The surface this nanobody covers on HipB, an HTH-type transcriptional regulator and antitoxin from Actinomycetes, is made up mainly of a short N-terminal strand and one face of the helix that follows it. Hydrophobic side chains lie there alongside acidic and basic ones.

The target sequence is: MPTIKARKASDLASIVRAVREESGLSQTELAERIGLSREYVVNLETGQPTLYARRLFRIMHELGITVSLEYQDSARDDDGVTASNKRT

The starting nanobody is: EVQLVESGGGLVKPGGSLRLSCAASGFFSSLFIKAWFRQAPGKEREFVSAIILSVRTEYVDSVKGRFTISRDNAKNSLYLQMNSLRAEDTAVYYCAATNGVSFDDGDFDYWGQGTLVTVSS

Backbone model:
């Protein structure tokens, strides 16, 4: 499974944007799926991190804690079968 | 482990075209950023272009409209189509990849050996 390193709070927003785009979802479609406004998703992907998030990354840096994220790309990398390696 | 091998460099006249290839092994296609860098003689290595995951592309301003990055996941390969080449494009071109989110070359974990592109009359 691929992992993505996040070194600062703004990296989380960049990763979210990249994974959303990879999934073929618009900001509106993502917002609808999670019950939030499109504006919220736009601001999350482009806005400044919250003070909480910035401080959390600063603390983790001082303690030597690293953040690695894994996203699931189940359609392609499933060793068994995507439910559905049905195209034989 | 990921191994990267570039090819397709050579001598070309100004205004000409070249297509660089990067043949990769392992989990290259799943890395977060796959990129091309270049290093001209006497200069620092600089970012040229990247694919983030599989759909988003980025380019340094000096190559926008002239270079196109692409990939072929079935062949585990990355490509750089270089059109309208100029003398200042002369450099060693490197294929690179990372699970970081920065285009800084210090954040890249995997590098090829480079392929030389010379643009000269």
């Amino acid at each position: 499974m691929p992992t993505i390193k996040a070194r600062k709070a703004s990296d989380l927003a960049s990763i979210v944007r990249a994974v959303r785009e990879e999934s073929g979802l618009s900001q509106t479609e993502l917002a609808e799926r999670i019950g939030l406004s499109r504006e919220y998703v736009v601001n999350l992907e482009t806005g400044q991190p919250t003070l909480y998030a910035r401080r959390l990354f600063r603390i983790m840096h001082e303690l030597g804690i690293t953040v690695s994220l894994e996203y699931q790309d189940s359609a392609r990398d499933d060793d068994g079968v995507t439910a559905s390696n049905k195209r034989t | 482990e990921v191994q990267l091998v570039e090819s397709g460099g050579g001598l070309v006249k100004p205004g000409g075209s070249l297509r660089l290839s990067c043949a990769a092994s392992g989990f290259f296609s799943s890395l977060f950023i796959k990129a091309w860098f270049r290093q001209a003689p006497g200069k620092e290595r600089e970012f040229v272009s990247a694919i983030i995951l599989s759909v988003r592309t980025e380019y340094v301003d000096s190559v926008k409209g002239r270079f196109t990055i692409s990939r072929d996941n079935a062949k585990n390969s990355l490509y750089l189509q270089m059109n309208s080449l100029r003398a200042e494009d002369t450099a060693v071109y490197y294929c690179a990849a990372t699970n970081g989110v920065s285009f800084d070359d210090g954040d890249f974990d995997y590098w090829g050996q480079g392929t030389l592109v010379t643009v000269s009359s």

Numbering runs sequentially along each chain, without an antibody numbering scheme. All structures and changes in binding here are computed predictions, unconfirmed by measurement.

At the start, the binder's CDR1 lays F32 against target I4, I15 and A18. CDR2 meets the helix around target E22, and CDR3 runs beside the strand, with binder D109 forming a salt bridge to target K5. Each round mutates the running best, initially this starting nanobody.

Round 1 combines L53V, S54T and R56Q in CDR2. The leucine rests on target A18, V19, E22 and Y71, the serine hydrogen-bonds to target E22, and the arginine sits near the like charge of target R17. If these mutations are introduced, the predicted verdict for binding is impairment. No reliable pose emerges, and the blame cannot be divided among the three.

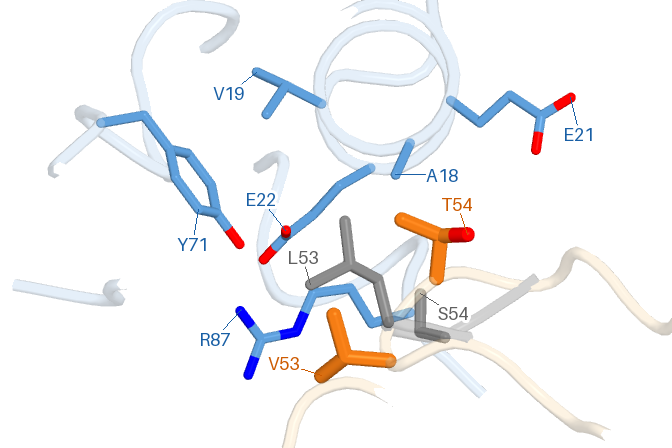
L53V and S54T near target A18, V19, E22 and Y71, with old side chains gray, new ones orange and target residues blue. Each close-up shows one of several predicted models, with close polar atoms joined by dashes; a bond that most other predictions lack is treated as absent in the text.

Round 2 tries S54I, replacing a serine that makes both a side-chain and a backbone hydrogen bond with target E22. The variant's predicted affinity, set against the running best, comes out behind. Its placement is uncertain, but isoleucine has no hydroxyl to offer the carboxylate, which may explain the loss.

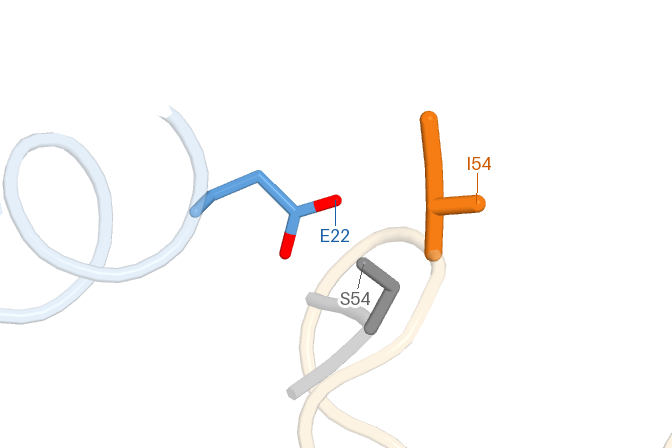
S54I beside target E22.

Round 3 makes L53K, at the leucine lying against target A18, V19, E22 and Y71. What happens to modelled binding is that it goes down. The new contacts cannot be read with confidence, though burying a charge in this largely nonpolar patch is probably costly, even with a glutamate nearby.

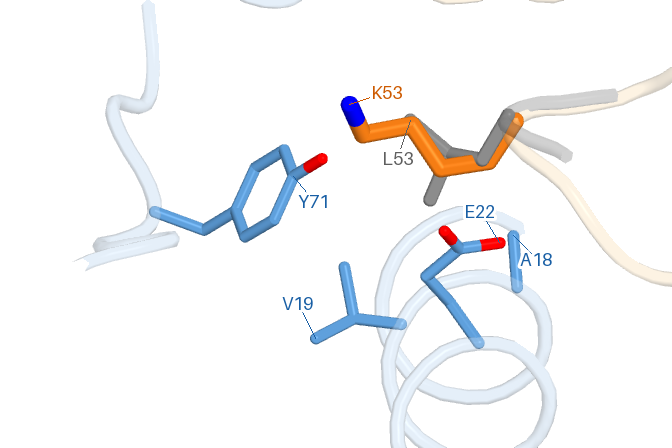
L53K laid onto the earlier design's pose, with target A18, V19, E22 and Y71.

Round 4 brings S54E to the serine bonded to target E22. With glutamate introduced, the computed verdict is weaker binding. There is no dependable pose, but exchanging a hydrogen-bond donor for a second negative charge would plausibly repel the target's glutamate.

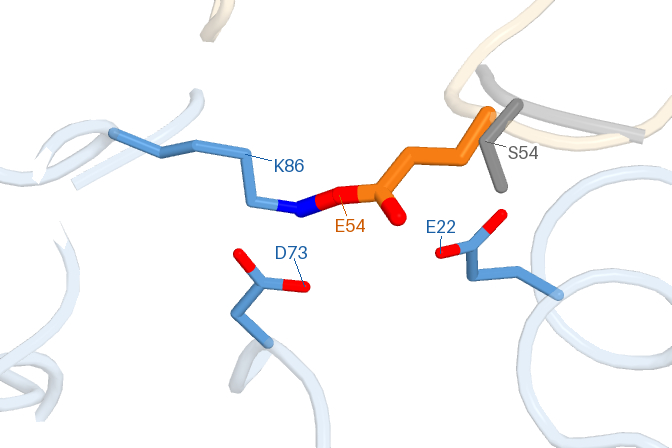
S54E with target E22, D73 and K86.

Round 5 tests S30D in CDR1, where the serine leans on target P2. The predicted affinity comes out about even, and the mutation is not kept. Aspartate only grazes that proline, suggesting the original contact contributes little.

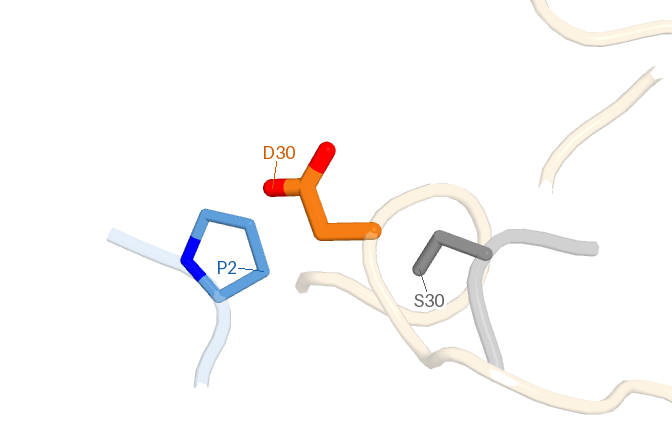
S30D beside target P2.

Round 6 makes L53Y, enlarging the leucine seated between the target's helix and its Y71. Binding is predicted to go down. The variant has no convincing pose, and one inference is that a long, rigid ring fits this space less well than leucine does.

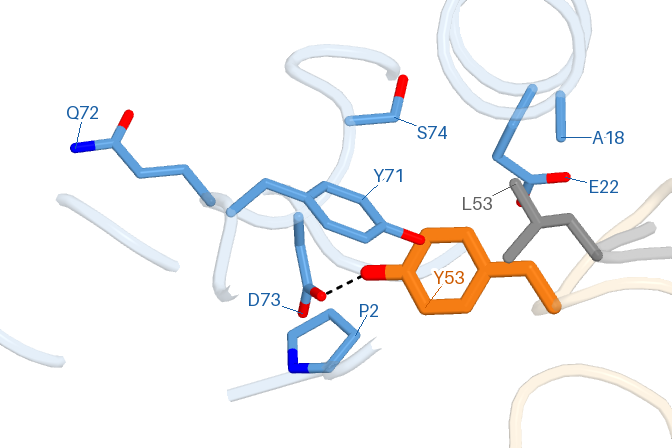
L53Y among target residues including P2, A18, E22 and Y71.

Round 7 introduces V55G in CDR2, where valine touches target E21 and its backbone hydrogen-bonds to target E22. The predicted verdict for binding is impairment. The resulting geometry is unclear, but glycine removes the side chain and may loosen the loop that presents the backbone bond.

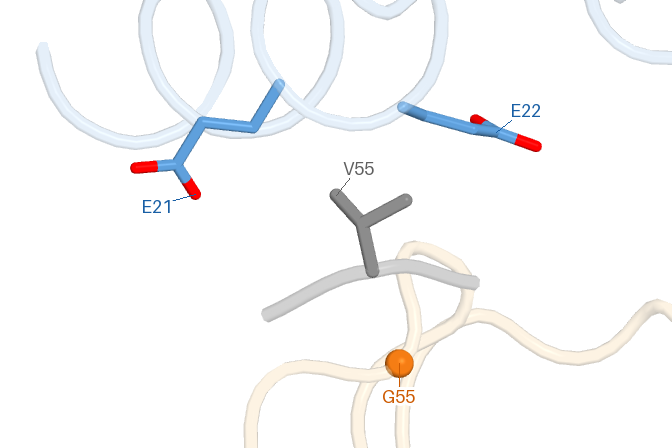
V55G with target E21 and E22.

Round 8 joins S30Y, F32M and N99R. The serine touches target P2, and the phenylalanine covers target I4, I15 and A18. The CDR3 asparagine lies against target T3, hydrogen-bonds to its backbone, and pairs main chain to main chain with target K5. Set against the running best, the computed affinity comes out behind. Disturbed packing or strand pairing could be responsible, but there is no trustworthy pose to decide.

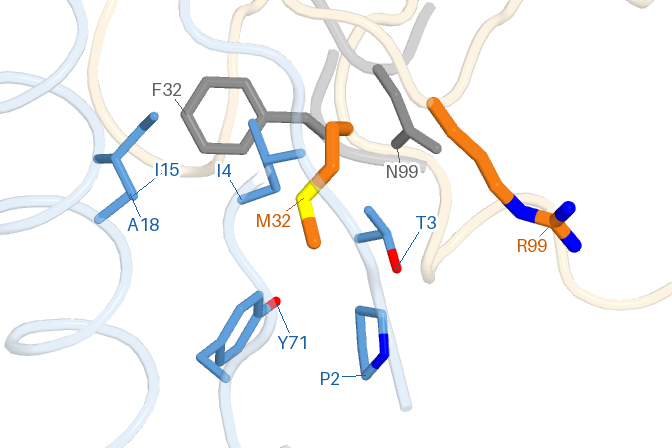
F32M and N99R near target T3, I4, I15 and A18.

Round 9 combines F32V, I52F and D107A. The phenylalanine covers target I4, I15 and A18, while the CDR2 isoleucine only brushes target A18 and the CDR3 aspartate target R7. What happens to predicted binding is that it falls, leaving the pose unresolved. Losing the ring at position 32 is a suspect shared with the previous round, though neither isolates it.

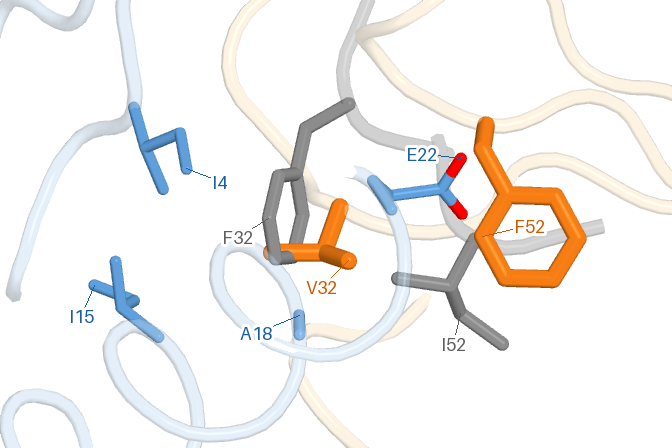
F32V and I52F with target I4, I15, A18 and E22.

Round 10 makes D104E, at a CDR3 residue with no lasting target contact. If it is introduced, the expected verdict for binding is essentially no change, so the starting design stays. Glutamate finds no steady partner either, as seems reasonable for a swap that keeps the charge.

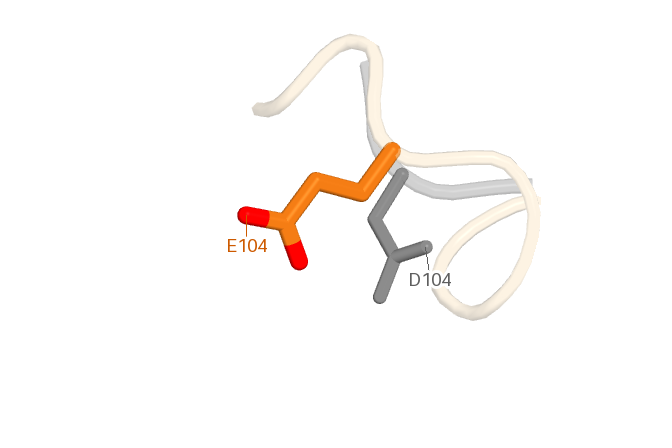
D104E, with no target residue close enough to draw.

Round 11 combines S30D, S54T and G100L. The two serines contact target P2 and E22 respectively, and the CDR3 glycine scarcely reaches target K5. The variant's predicted affinity comes out ahead, and all three mutations enter the running best. Binder L100 now lies against target K5 and R7, probably along their hydrocarbon stems. Binder T54 keeps both hydrogen bonds to target E22 and adds packing against it, while binder D30 only skims target P2. Since S30D alone was neutral, the added packing is the likelier cause, but neither of the other mutations can claim the credit by itself.

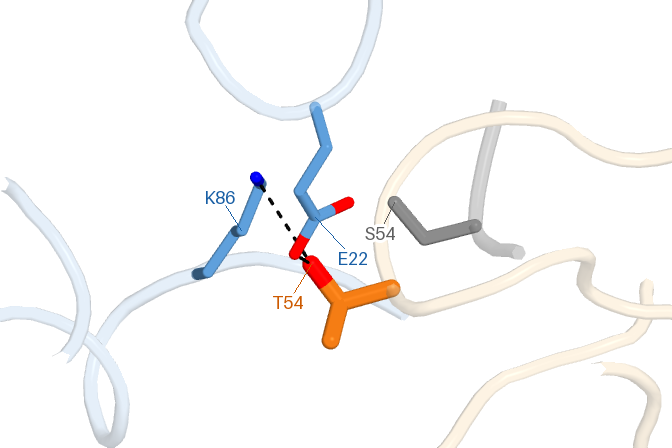
S54T with target E22 and K86.

Round 12 applies L53G to the new running best, removing the side chain that meets target A18, V19, E22 and Y71. Modelled binding goes down sharply. No credible pose remains, consistent with the leucine serving as a hydrophobic anchor.

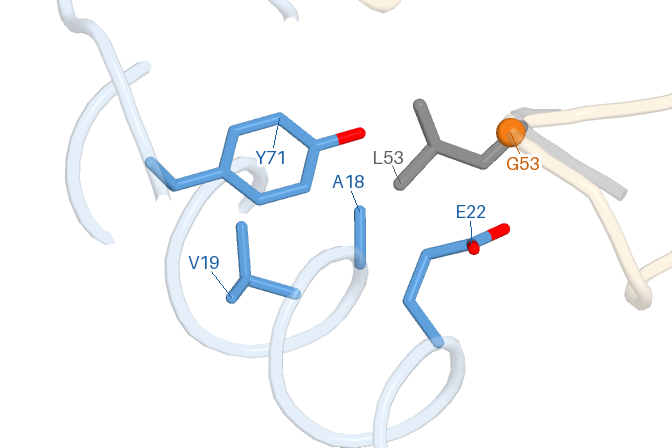
L53G with target A18, V19, E22 and Y71.

Round 13 makes D30S, V55A and L100S. The aspartate grazes target P2, the valine contacts target E21 and E22, and the leucine rests on target K5 and R7. The predicted verdict for binding is severe impairment. The complex is poorly defined, and trimming two hydrophobic side chains is a likely cause, with their shares unknown.

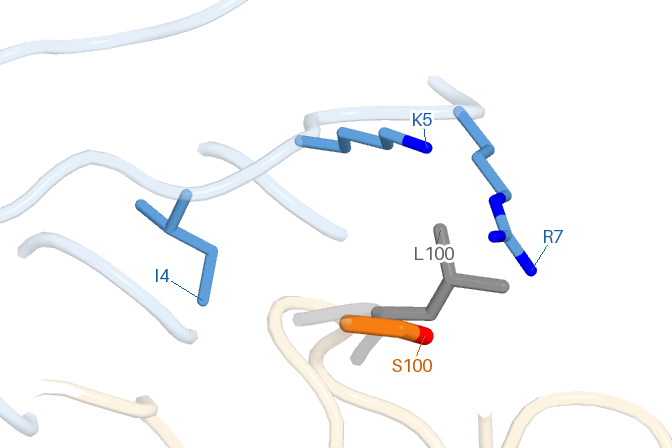
L100S with target I4, K5 and R7.

Round 14 tries T54Y, where threonine both hydrogen-bonds to and presses against target E22. The computed affinity, set against the running best, comes out behind. Tyrosine contacts target E22 and R87, and binder D30 settles onto target P2. However, both hydrogen bonds from position 54 disappear, as does the backbone bond from binder V55 to target E22. The bulky ring seems to disrupt a polar network worth more than the new packing.

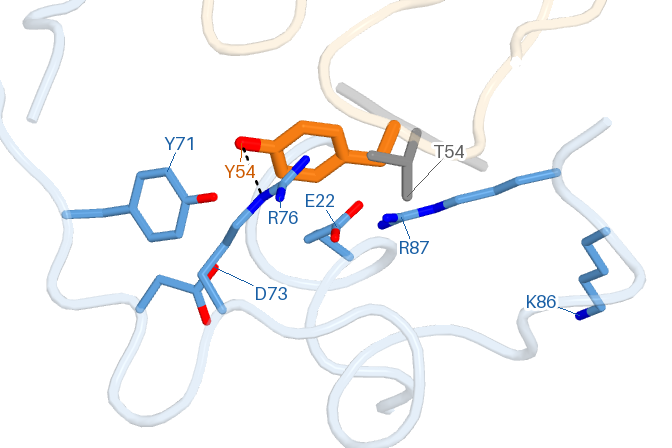
T54Y among target residues including E22, Y71 and R87.

Round 15 combines L53G, T54S and D104E. The leucine fills the patch around target A18 and V19, the threonine holds target E22, and the aspartate has no stable partner. What happens to predicted binding is that it drops steeply, with no reliable pose. L53G alone caused a large loss too, so it could account for this one.

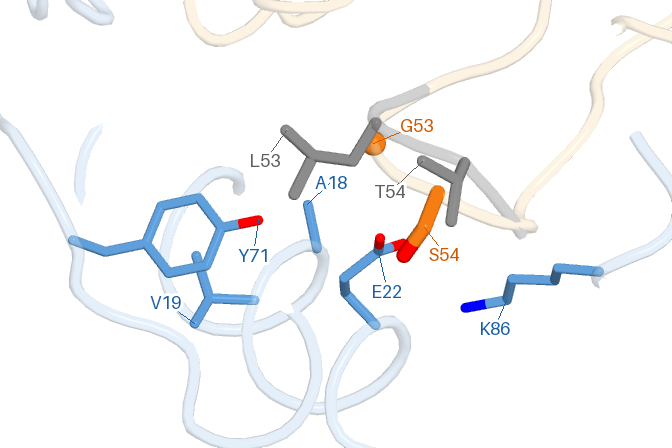
T54S and L53G laid onto the earlier design's pose, near target A18, V19, E22 and Y71.

Round 16 brings together L53M, N99W and S102N. The leucine occupies that same patch, the asparagine bonds to the backbone of target T3 and K5, and the CDR3 serine lightly touches target R7. The computed verdict is much weaker binding. Without a secure pose, contacts cannot say why, although two well-connected residues change at once.

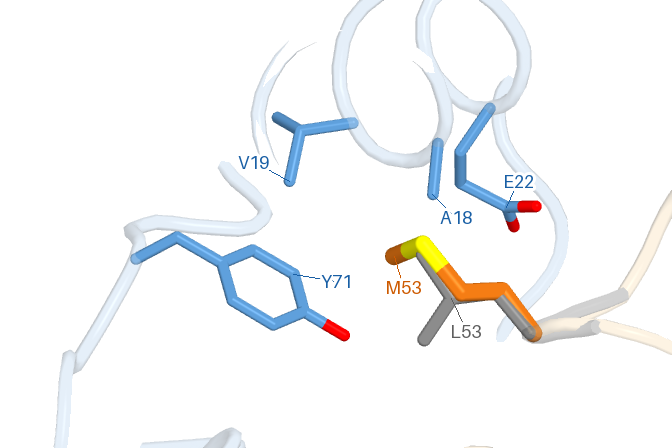
L53M with target A18, V19, E22 and Y71.

Round 17 tests L31Y in CDR1, where leucine makes no persistent target contact. The predicted affinity comes out ahead, and the mutation is kept. Tyrosine only brushes target P2, while binder L53 gains packing against that proline. A subtle adjustment of the loops is possible, but these contacts explain the gain only in part.

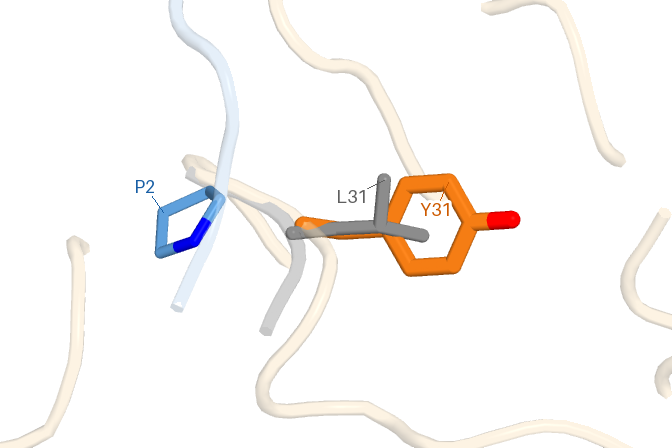
L31Y beside target P2.

The overall best carries S30D, L31Y, S54T and G100L. It is predicted to bind far better than the start, with moderate confidence in its modelled interface.

Its sequence is: EVQLVESGGGLVKPGGSLRLSCAASGFFSDYFIKAWFRQAPGKEREFVSAIILTVRTEYVDSVKGRFTISRDNAKNSLYLQMNSLRAEDTAVYYCAATNLVSFDDGDFDYWGQGTLVTVSS

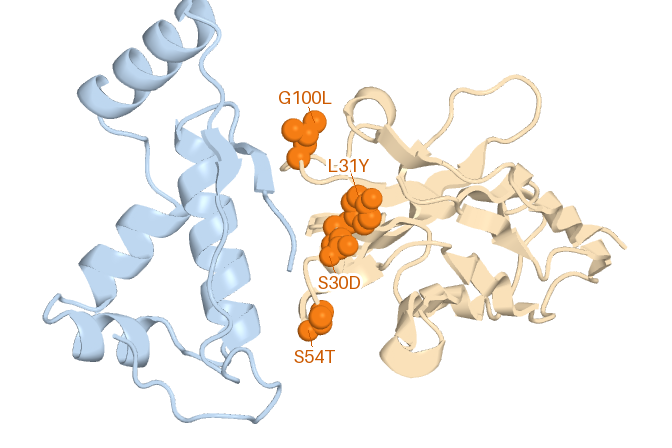
The whole final complex, with the target pale blue, the binder pale orange and side chains that differ from the start as orange spheres.

Against this target, the predictions favor a closely fitted CDR2: leucine at 53 for the patch around target A18, V19 and Y71, a small hydroxyl-bearing residue at 54 for target E22, and valine at 55 against target E21. They disfavor glycine at 53 or 55, lysine or tyrosine at 53, and isoleucine, glutamate or tyrosine at 54.

On the weaker evidence of combined mutations, they favor binder F32 over target I4, I15 and A18, binder N99 along the target's strand, and binder L100 against target K5 and R7. The final model also sets binder V101 against target D11 and I15 and gives binder D107 a salt bridge to target R7, though neither is tested alone. At the margins of the binder, tyrosine is favored over leucine at 31, while the acidic substitutions tried at 30 and 104 make little predicted difference.